# Reading a minibinder interface on PhoU

The target is PhoU, a phosphate-specific transport system accessory protein from Corynebacterium, and the binder has 72 residues. Every structure and change in binding here comes from prediction, not measurement.

Target sequence: MRDDYREHLAEFAHNLIVMCDSIKEMASHASRALLSADLTSAEDVLTSVEDVEELRVKCEQQAFQLLALESPVARDLRRVISGTYIVEDLSRMSALMVHIAKVARRRHPDCAVPESMVPYFSEMAKQCLDITATLHDVLVSYDPELALQLARDDDAIDDLHHHIFVLTTQREWPYTTTNAVDVTLLSRYYERYSDHAVQIGARVIYLATGMRPEEYVGGKDERDREATFIRHFDEIQQRYGGTF

Starting design: RRRRRRRAASLEVLDELVDEVLEMFKPHKKKSDSSSEDSEESRLKLAAKIMKLIKKRMRELRASDDDDFDDF

Backbone model:
């Protein structure tokens, strides 16, 4: 019974990794579709989302099966419930890449992004692919330290998003209103994608430790301070206690 | 940016949901099931109720999140 439960839990966890891999490929194709005005890449995203939806449905069925097998202990329950939320975050990430692909297709054969802004979006795309690669490793290892890294990687995407927002709201916007709308939406799609990835990292910290990221970091700081305090006591005791 | 606040709120919902579901399992001994068929049916009904609760909380969280422009 518990062996059967562990097998189902492992398969559930594996399918989260498979979803993440599919979404990484979608992000690669969506970015190529956008930055190279590549219609084939846009169509690949729109086809690939069907595979992600199939995995989402399968993961929901697996979560139901896990809840029906036996009364779980708190750790197992955190894994199953957190897993359903991770599935939702992954599904939202795939939908955001579909939005990017649709913008690219709508503007084809023109590029939706003005030439002067291509470097900003190229960097956003790279950062999103890098954060997705880190997310894959988080889902493989469930390492809370690696999950914390997602939040740092996300800061770069946030900075780029805010910069683009400043550019589009300047009095001297030198492009069309359509360009301003497109780059604003595209920038938000990349930003929302990375935010969902960081949210998954936070859920991994929760399922692995039972703590929110803030609590996990705070506990590390307390352990570091305690270790320093103990070291100082040992130094004082050796200096004064043994030679007086 | 206040994205950390939104992420913290989402985890609060998750933490509260885990506690709520744990309580649904605890009263196994309150007035109940005496046969193995009833126990299996009761587990399936409970699992379905939990999945509905999870989906309800997820919809509520989405309604407060600003991803509405994803369909635009």
């Amino acid at each position: 019974m518990r062996d059967d439960y562990r097998e189902h839990l492992a398969e559930f966890a594996h399918n989260l990794i498979v979803m993440c891999d599919s979404i990484k490929e979608m992000a690669s194709h969506a970015s190529r579709a956008l930055l190279s005005a590549d219609l084939t890449s846009a169509e690949d995203v729109l086809t690939s989302v069907e595979d992600v939806e199939e995995l989402r449905v399968k993961c929901e069925q697996q979560a139901f099966q896990l809840l029906a097998l036996e009364s779980p202990v708190a750790r197992d329950l955190r894994r199953v419930i957190s897993g359903t939320y991770i599935v939702e975050d992954l599904s939202r990430m795939s939908a955001l890449m579909v939005h990017i692909a649709k913008v690219a297709r709508r503007r084809h054969p023109d590029c939706a992004v003005p030439e002067s802004m291509v470097p900003y979006f190229s960097e956003m795309a790279k950062q999103c692919l890098d954060i997705t690669a880190t997310l894959h490793d988080v889902l493989v290892s469930y390492d809370p330290e690696l999950a914390l890294q997602l939040a740092r990687d996300d800061d770069a995407i946030d900075d780029l998003h805010h910069h683009i927002f400043v550019l589009t709201t300047q009095r001297e916007w030198p492009y069309t209103t359509t360009n301003a709308v497109d780059v604003t939406l595209l920038s938000r799609y990349y930003e929302r994608y990375s935010d969902h990835a960081v949210q998954i990292g936070a859920r991994v910290i929760y399922l692995a430790t039972g703590m929110r990221p803030e609590e996990y970091v705070g506990g590390k700081d307390e352990r570091d301070r305690e270790a320093t305090f103990i070291r100082h006591f040992d130094e004082i005791q050796q200096r004064y206690g043994g030679t007086f | 940016r206040r994205r950390r606040r939104r992420r913290a709120a989402s985890l609060e919902v998750l933490d509260e949901l885990v506690d709520e579901v744990l309580e649904m399992f605890k009263p196994h001994k309150k007035k109940s099931d005496s046969s193995s068929e009833d126990s299996e049916e009761s587990r399936l009904k409970l699992a379905a109720k939990i999945m509905k609760l999870i989906k309800k909380r997820m919809r509520e969280l989405r309604a407060s999140d600003d991803d509405d422009f994803d369909d635009f």

The binder rests two helices against a mostly helical surface. Helix 1 begins with Arg3 and Arg7 beside target carboxylates, then lays leucines and valines along PhoU's Leu77, Ile81, Tyr85 and Tyr206. Helix 3 covers PhoU's Phe64 and Leu67, and an acidic tail meets target arginines.

Each trial makes substitutions in the parent sequence, the best design so far, and is judged against it.

## 1. Arg3→Gly + Leu14→Phe + Phe25→Gln + Arg43→Ala

Model output for these substitutions: essentially unaltered binding, so the parent sequence stays. Gly3 gives up salt bridges to PhoU's Asp154, Asp158 and Glu191, while Gln25 and Ala43 only graze the target. Phe14 keeps touching PhoU's Ile81 and Tyr206, and binder Asp15 gains a salt bridge to target Arg78. Either gains offset losses, or the lost contacts matter little.

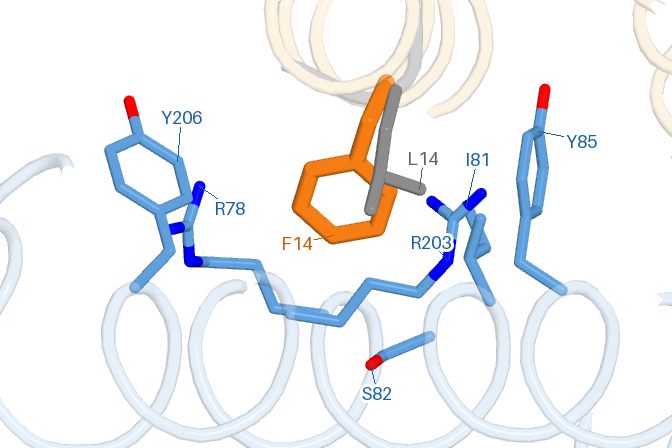
Leu14→Phe near target Ile81, Tyr85 and Tyr206, with the old side chain gray, the new one orange and target residues blue. Only one of the repeated predictions is pictured each time, with dashes for its possible hydrogen bonds; the text follows the consensus of the predictions, so the two can differ.

## 2. Ala47→Phe + Ala48→Val

With this pair, predicted binding comes out far weaker than for the parent sequence. The variant has no reliable placement, so its contacts cannot be read. The original Ala47 nestles against PhoU's Phe64, Leu67 and Ala68, whereas Ala48 just brushes Phe64. A phenyl ring at 47 plausibly lacks room, though neither substitution is tested alone.

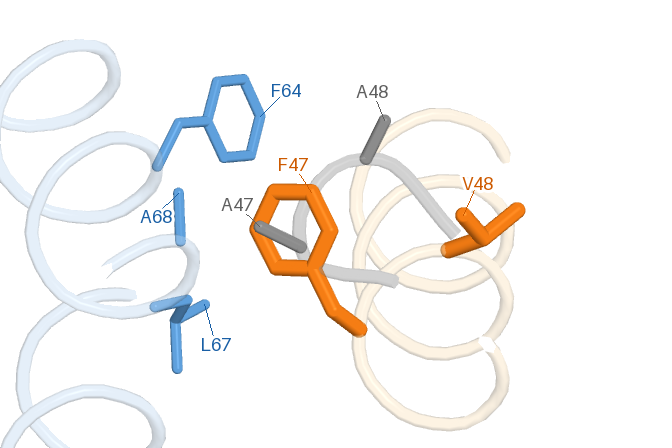
Ala47→Phe + Ala48→Val beside target Phe64, Leu67 and Ala68.

## 3. Leu22→Trp + Ile50→Arg + Lys55→Asn + Met58→Asn

In the model, this variant seems to bind far less strongly than the parent sequence. Trp22 adds contact with PhoU's Val73, but Asn55 loses the salt bridge to target Glu60, and Asn58 no longer reaches target Thr84. Arg50 brings a charge against PhoU's nonpolar Leu67, where isoleucine is a more natural partner. The damage may therefore lie along helix 3.

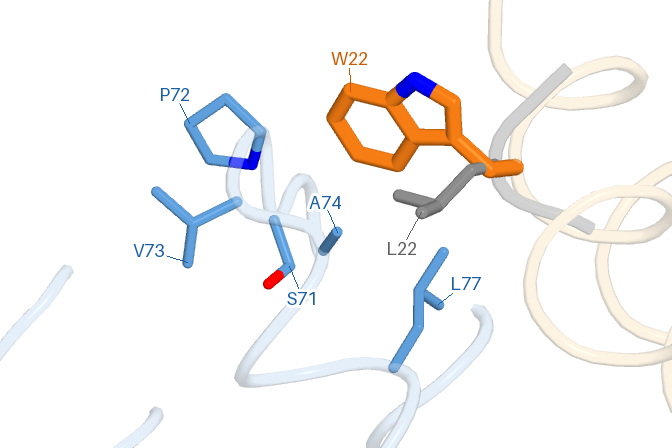
Leu22→Trp near target Val73, Ala74 and Leu77.

## 4. Arg7→His + Ser10→Ala + Ala48→Val + Met58→Ser

These changes hurt predicted binding. His7 reduces the salt bridge with PhoU's Asp195 to a hydrogen bond, and Ala10 lacks the hydroxyl that bonded to target Arg203. Short Ser58 keeps PhoU's Tyr85 but loses Thr84 and Glu88. Val48 sits against target Phe64 without preventing docking, which points toward Phe47 as the likelier problem in trial 2.

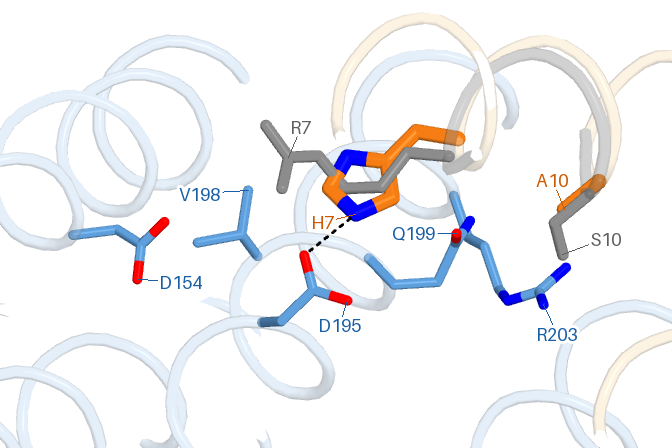
Arg7→His + Ser10→Ala near target Asp195, Gln199 and Arg203.

## 5. Leu14→Thr + Leu22→Met + Arg43→Val + Asp66→Gln

Now, when it comes to this set, computed binding gets worse. Thr14 hydrogen-bonds to PhoU's Arg203 but withdraws from Ile81, Ser82 and Tyr206, suggesting that it fills the site poorly. Neutral Gln66 trades a salt bridge with target Arg188 for a backbone hydrogen bond. Val43 loses the hydrogen bond to target Ala68, while Met22 preserves leucine's contacts.

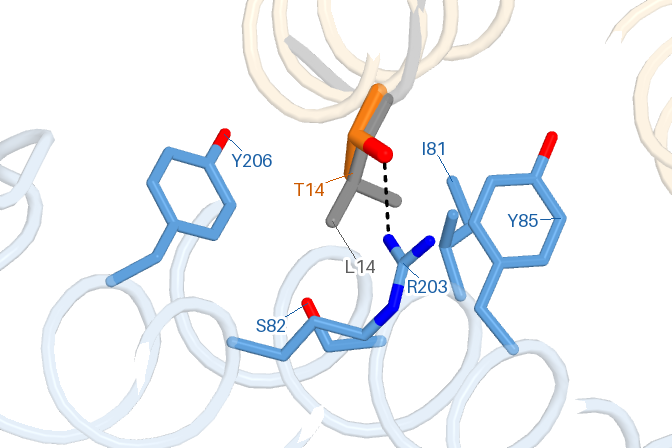
Leu14→Thr among target Ile81, Ser82, Tyr85, Arg203 and Tyr206.

## 6. Arg7→Tyr + Arg57→Trp

Model output for this pair: impaired binding. Tyr7 lies against PhoU's Gln199 and Ala202 but cannot reproduce the salt bridge to Asp195. Trp57, like the arginine before it, scarcely reaches target Tyr85. The lost charge pair at 7 is the more evident explanation.

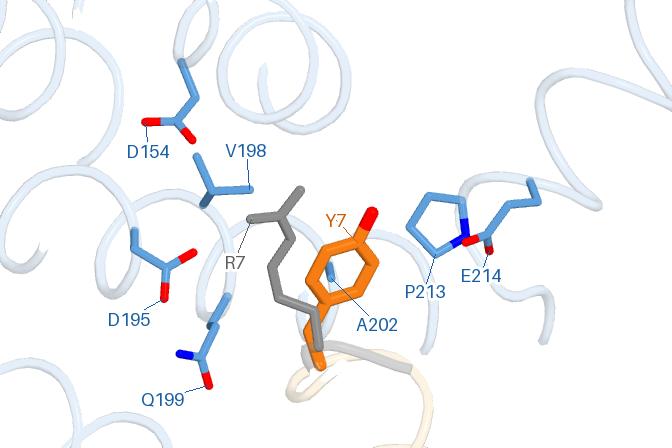
Arg7→Tyr near target Asp195, Gln199 and Ala202.

## 7. Glu12→Arg + Ala47→Leu + Lys55→Ile + Arg57→His

With these substitutions, modelled binding comes out much weaker. Leu47 is larger than alanine yet loses contact with PhoU's Phe64, and binder residues 44, 50 and 51 each shed a contact too. This suggests that bulk at 47 pries helix 3 away. Ile55 also abandons target Glu60. Arg12 stays clear of the target, and a new hydrogen bond from His57 to target Tyr85 does not compensate.

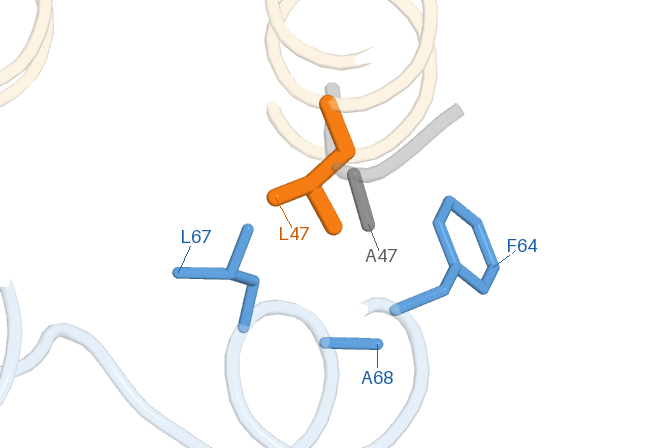
Ala47→Leu beside target Phe64, Leu67 and Ala68.

## 8. Arg3→His + Leu11→Phe + Leu14→Glu + Met51→Phe

This variant seems, by prediction, to bind less strongly than the parent sequence. His3 offers hydrogen bonds in place of salt bridges. Phe11 adds contact with PhoU's Tyr206, and Phe51 exchanges target Ala63 for Glu60. Glu14 forms a salt bridge with PhoU's Arg203 but leaves Ile81, Tyr85 and Tyr206. Placing a charge in this partly nonpolar site may cost more in lost water and packing than the bridge returns.

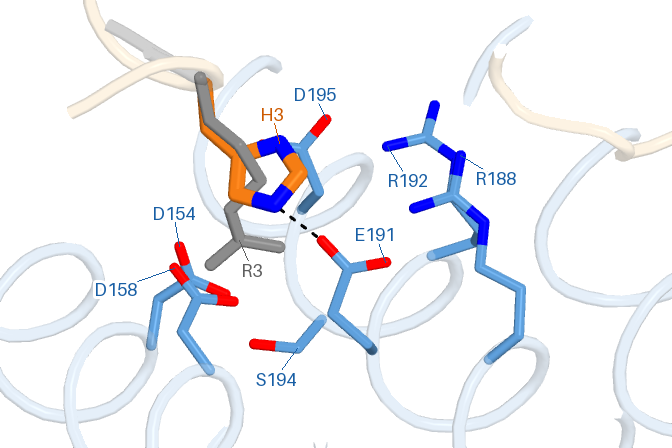
Arg3→His near target Asp154, Asp158, Glu191 and Asp195.

## 9. Glu12→Arg + Glu16→Arg

This change helps predicted binding, and the variant becomes the parent sequence. Glu12 only skimmed PhoU's Arg212, Glu16 had no lasting partner, and neither arginine holds onto the target. Apart from binder Phe69 touching target Arg188, little changes, so the contacts do not explain the gain. Reversing these charges might alter long-range electrostatics or the stability of helix 1.

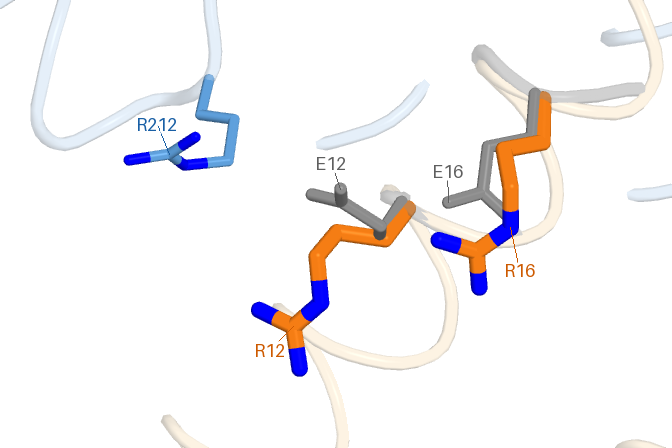
Glu12→Arg + Glu16→Arg shown with target Arg212.

## 10. Arg3→Lys + Leu14→Gln + Asp15→Ser + Leu22→Arg

When it comes to these substitutions, predicted binding gets better, and all four are carried forward. Lys3 keeps the salt bridges to PhoU's acidic cluster. Gln14 gives up target Ile81 but hydrogen-bonds to Ser82 and Arg203 while staying against Tyr85 and Tyr206. Its neutral amide can both donate and accept hydrogen bonds, which seems to suit this mixed site.

Ser15 still touches target Tyr206, though without aspartate's hydrogen bond. Arg22 leaves PhoU's Leu77 and bonds to the backbone of Ala74, despite the positive Arg78 nearby. No single substitution can be assigned the credit.

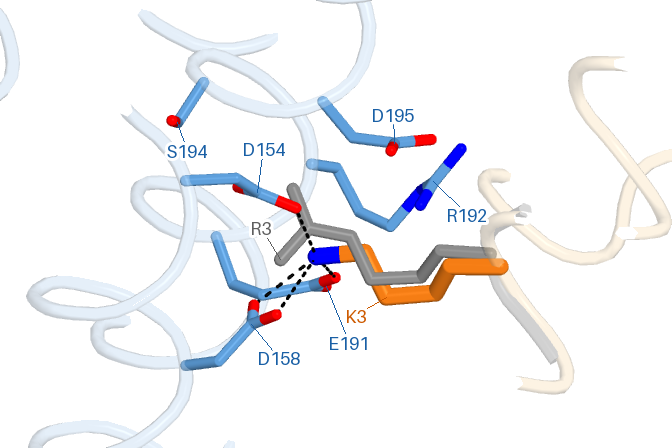
Arg3→Lys near target Asp154, Asp158, Glu191 and Asp195.

## 11. Gln14→Arg + Arg43→Lys + Ala48→Leu + Asp71→Glu

Model output for this set: severely impaired binding, with no trustworthy docked structure. The parent sequence is kept. Arg14 would put a positive charge beside PhoU's Arg203, glutamine's former partner, and Leu48 might crowd target Phe64. Lys43 and Glu71 preserve charge and look milder, but these readings are conjecture.

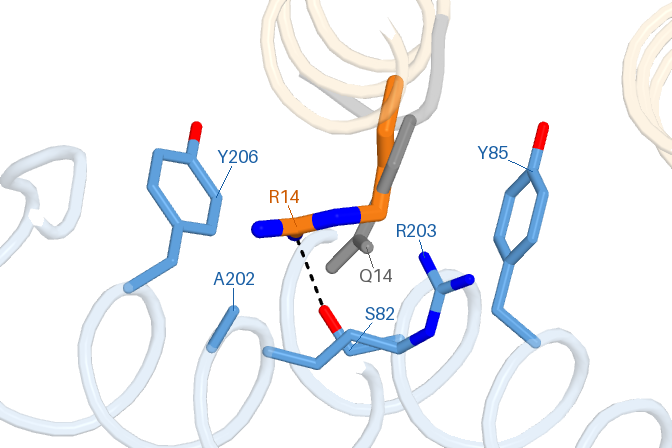
Gln14→Arg near target Ser82, Tyr85, Arg203 and Tyr206.

## 12. Phe25→Tyr + Phe69→Gly

With this pair, computed binding comes out about equal to that of the parent sequence, which is retained. Tyr25 keeps the ring against PhoU's Ser71, Pro72 and Leu77 and adds a hydrogen bond to the backbone of Leu67. Position 69 has no persistent partner before or after. An extra hydrogen bond need not bring a net gain, since it often just replaces one to water.

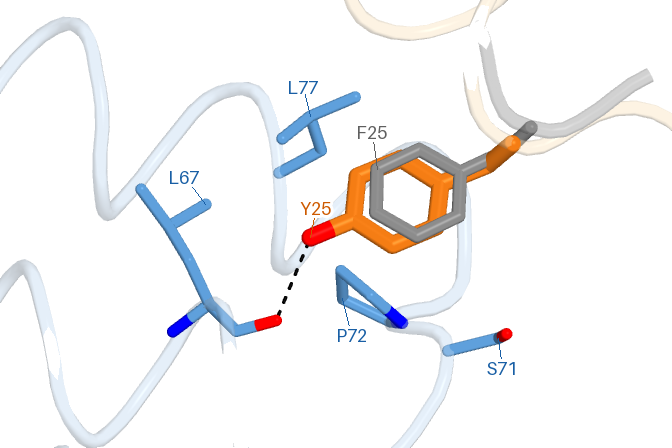
Phe25→Tyr near target Leu67, Ser71, Pro72 and Leu77.

## 13. Arg1→Ser + Asp71→Ser

This variant seems to bind about as strongly as the parent sequence in the model, and is not adopted. Residue 1 stays off the target, while residue 71 goes from brushing PhoU's Tyr189 to brushing Arg106 and Leu185. The binder's extreme ends appear to contribute little.

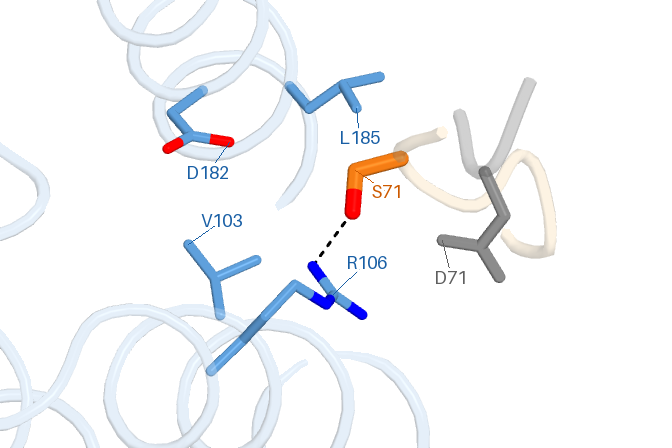
Asp71→Ser near target Arg106 and Leu185, with the old binder overlaid on the new pose.

## 14. Val13→Ile + Leu44→Ala + Met51→Leu + Lys55→Gln

These changes greatly hurt predicted binding. Met51 spanned PhoU's Glu60, Ala63, Phe64 and Leu67, whereas the shorter, branched Leu51 keeps only Phe64. Ala44 largely lets go of that ring, Gln55 weakens the salt bridge with target Glu60 to a hydrogen bond, and Ile13 loosens from target Tyr85. Modest-looking swaps probably add up when they erode the same patch.

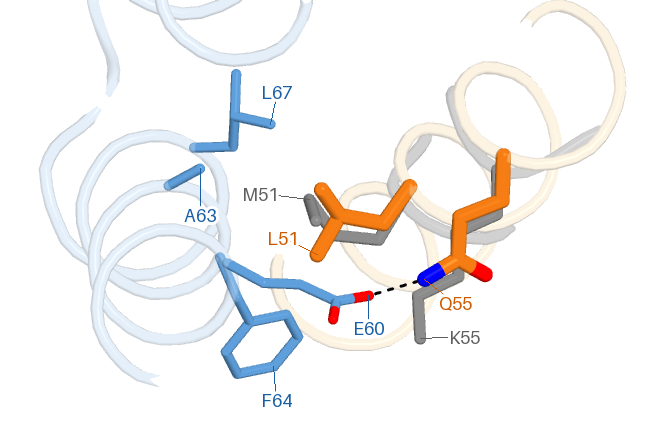
Met51→Leu + Lys55→Gln near target Glu60, Ala63, Phe64 and Leu67.

## 15. Leu11→Asn + Leu17→Met + Arg22→Leu + Asp65→Glu

Now, when it comes to this set, modelled binding gets worse. Asn11 hydrogen-bonds to PhoU's Gln199 but surrenders leucine's contacts with Ala202, Arg203 and Tyr206, and Met17 loses target Tyr85. Leu22 regains target Leu77 at the expense of the bond to Ala74, while Glu65 keeps the salt bridge to target Arg192. Thinner nonpolar packing along helix 1 is a likely cause.

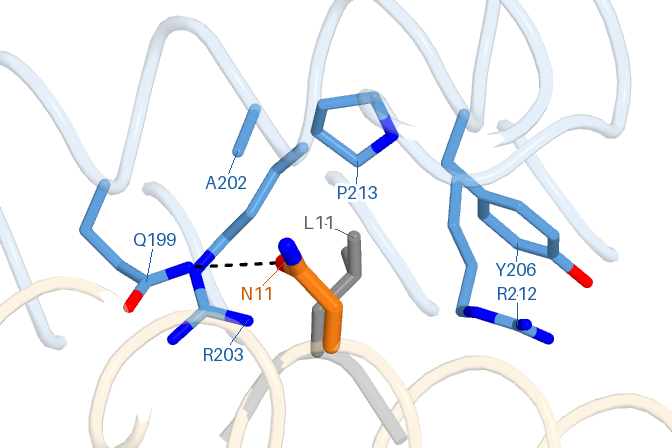
Leu11→Asn near target Gln199, Ala202, Arg203 and Tyr206.

## 16. Arg7→Asn + Gln14→Leu + Leu17→Ala + Arg22→Gln

Model output for these substitutions: impaired binding. Asn7 loses PhoU's Asp195, although binder Arg6 picks up a salt bridge there. Leu14 recovers target Ile81 but cannot make glutamine's hydrogen bonds. Ala17 hardly reaches target Ile81 and Tyr85, and Gln22 loses the bond to target Ala74. With so many losses, this is no clean comparison of leucine and glutamine at 14.

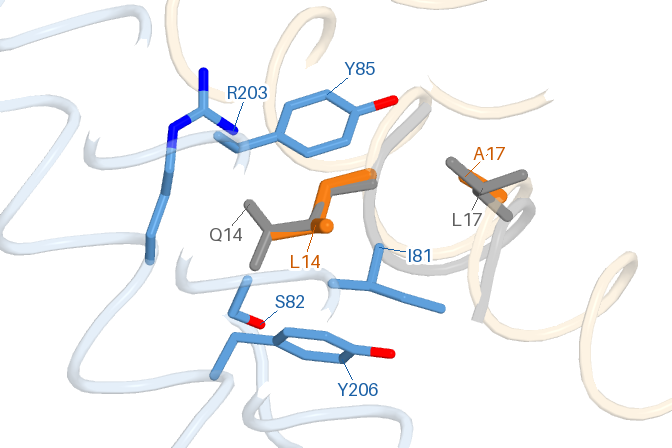
Gln14→Leu + Leu17→Ala near target Ile81, Ser82, Tyr85 and Arg203.

## 17. Arg7→Leu + Ser15→Ile + Met51→Arg + Asp67→Glu

With these substitutions, predicted binding comes out far weaker, and the binder shifts on the target. Leu7 forfeits the salt bridge to PhoU's Asp195, and charged Arg51 retains only target Phe64. Glu67 loses aspartate's links to PhoU's Arg92, Arg192 and His196, whether through its extra length or the shift itself. New contacts from Ile15 to target Arg212 and Pro213 do not make up the difference.

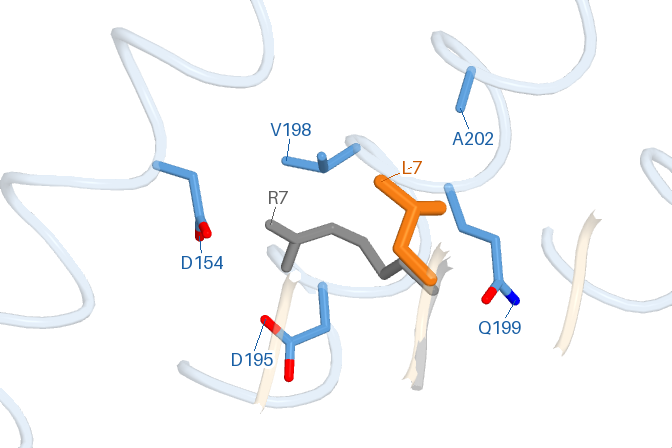
Arg7→Leu near target Asp195, Gln199 and Ala202.

## The resulting design

The best design comes from trial 10 and carries Arg3→Lys + Glu12→Arg + Leu14→Gln + Asp15→Ser + Glu16→Arg + Leu22→Arg. It is predicted to bind better than the starting design, with a confidently modelled interface.

Final sequence: RRKRRRRAASLRVQSRLVDEVREMFKPHKKKSDSSSEDSEESRLKLAAKIMKLIKKRMRELRASDDDDFDDF

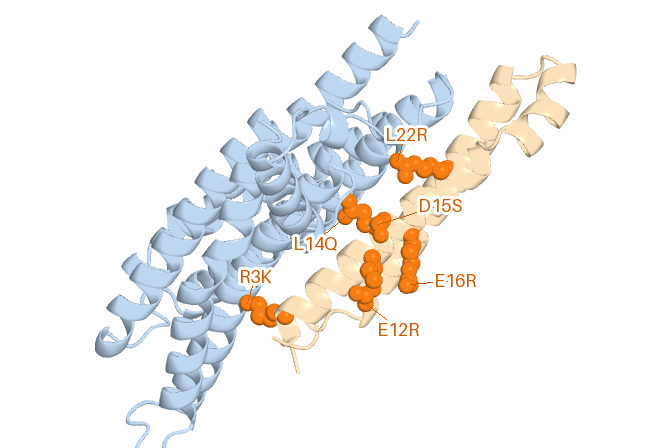
The whole final complex, with the target pale blue, the binder pale orange and side chains that differ from the start as orange spheres.

## What PhoU asks of a binder

Because substitutions came in groups, these preferences are inferences. On helix 1, the predictions favor Arg7 against PhoU's Asp195, leucines at 11 and 17 for nonpolar packing, and a neutral side chain long enough to fill the site at 14, such as glutamine bridging target Ser82 and Arg203. Lys3 and Arg22 belong to the best design, though a variant with Gly3 holds level. Arginines at 12 and 16 are favored as a pair, without direct contacts.

On helix 3, they favor a small Ala47, with nonpolar Leu44, Ile50 and Met51 covering PhoU's Phe64 and Leu67. Lys55 should pair with target Glu60, and Met58 should stretch across target Thr84, Tyr85 and Glu88. In the tail, acidic residues at 65 to 67 suit PhoU's Arg92, Arg188 and Arg192.

The predictions argue against bulk at 47, a charge at 14, 50 or 51, shorter side chains at 11, 17, 44 or 58, and loss of the positive charge at 7 or 55.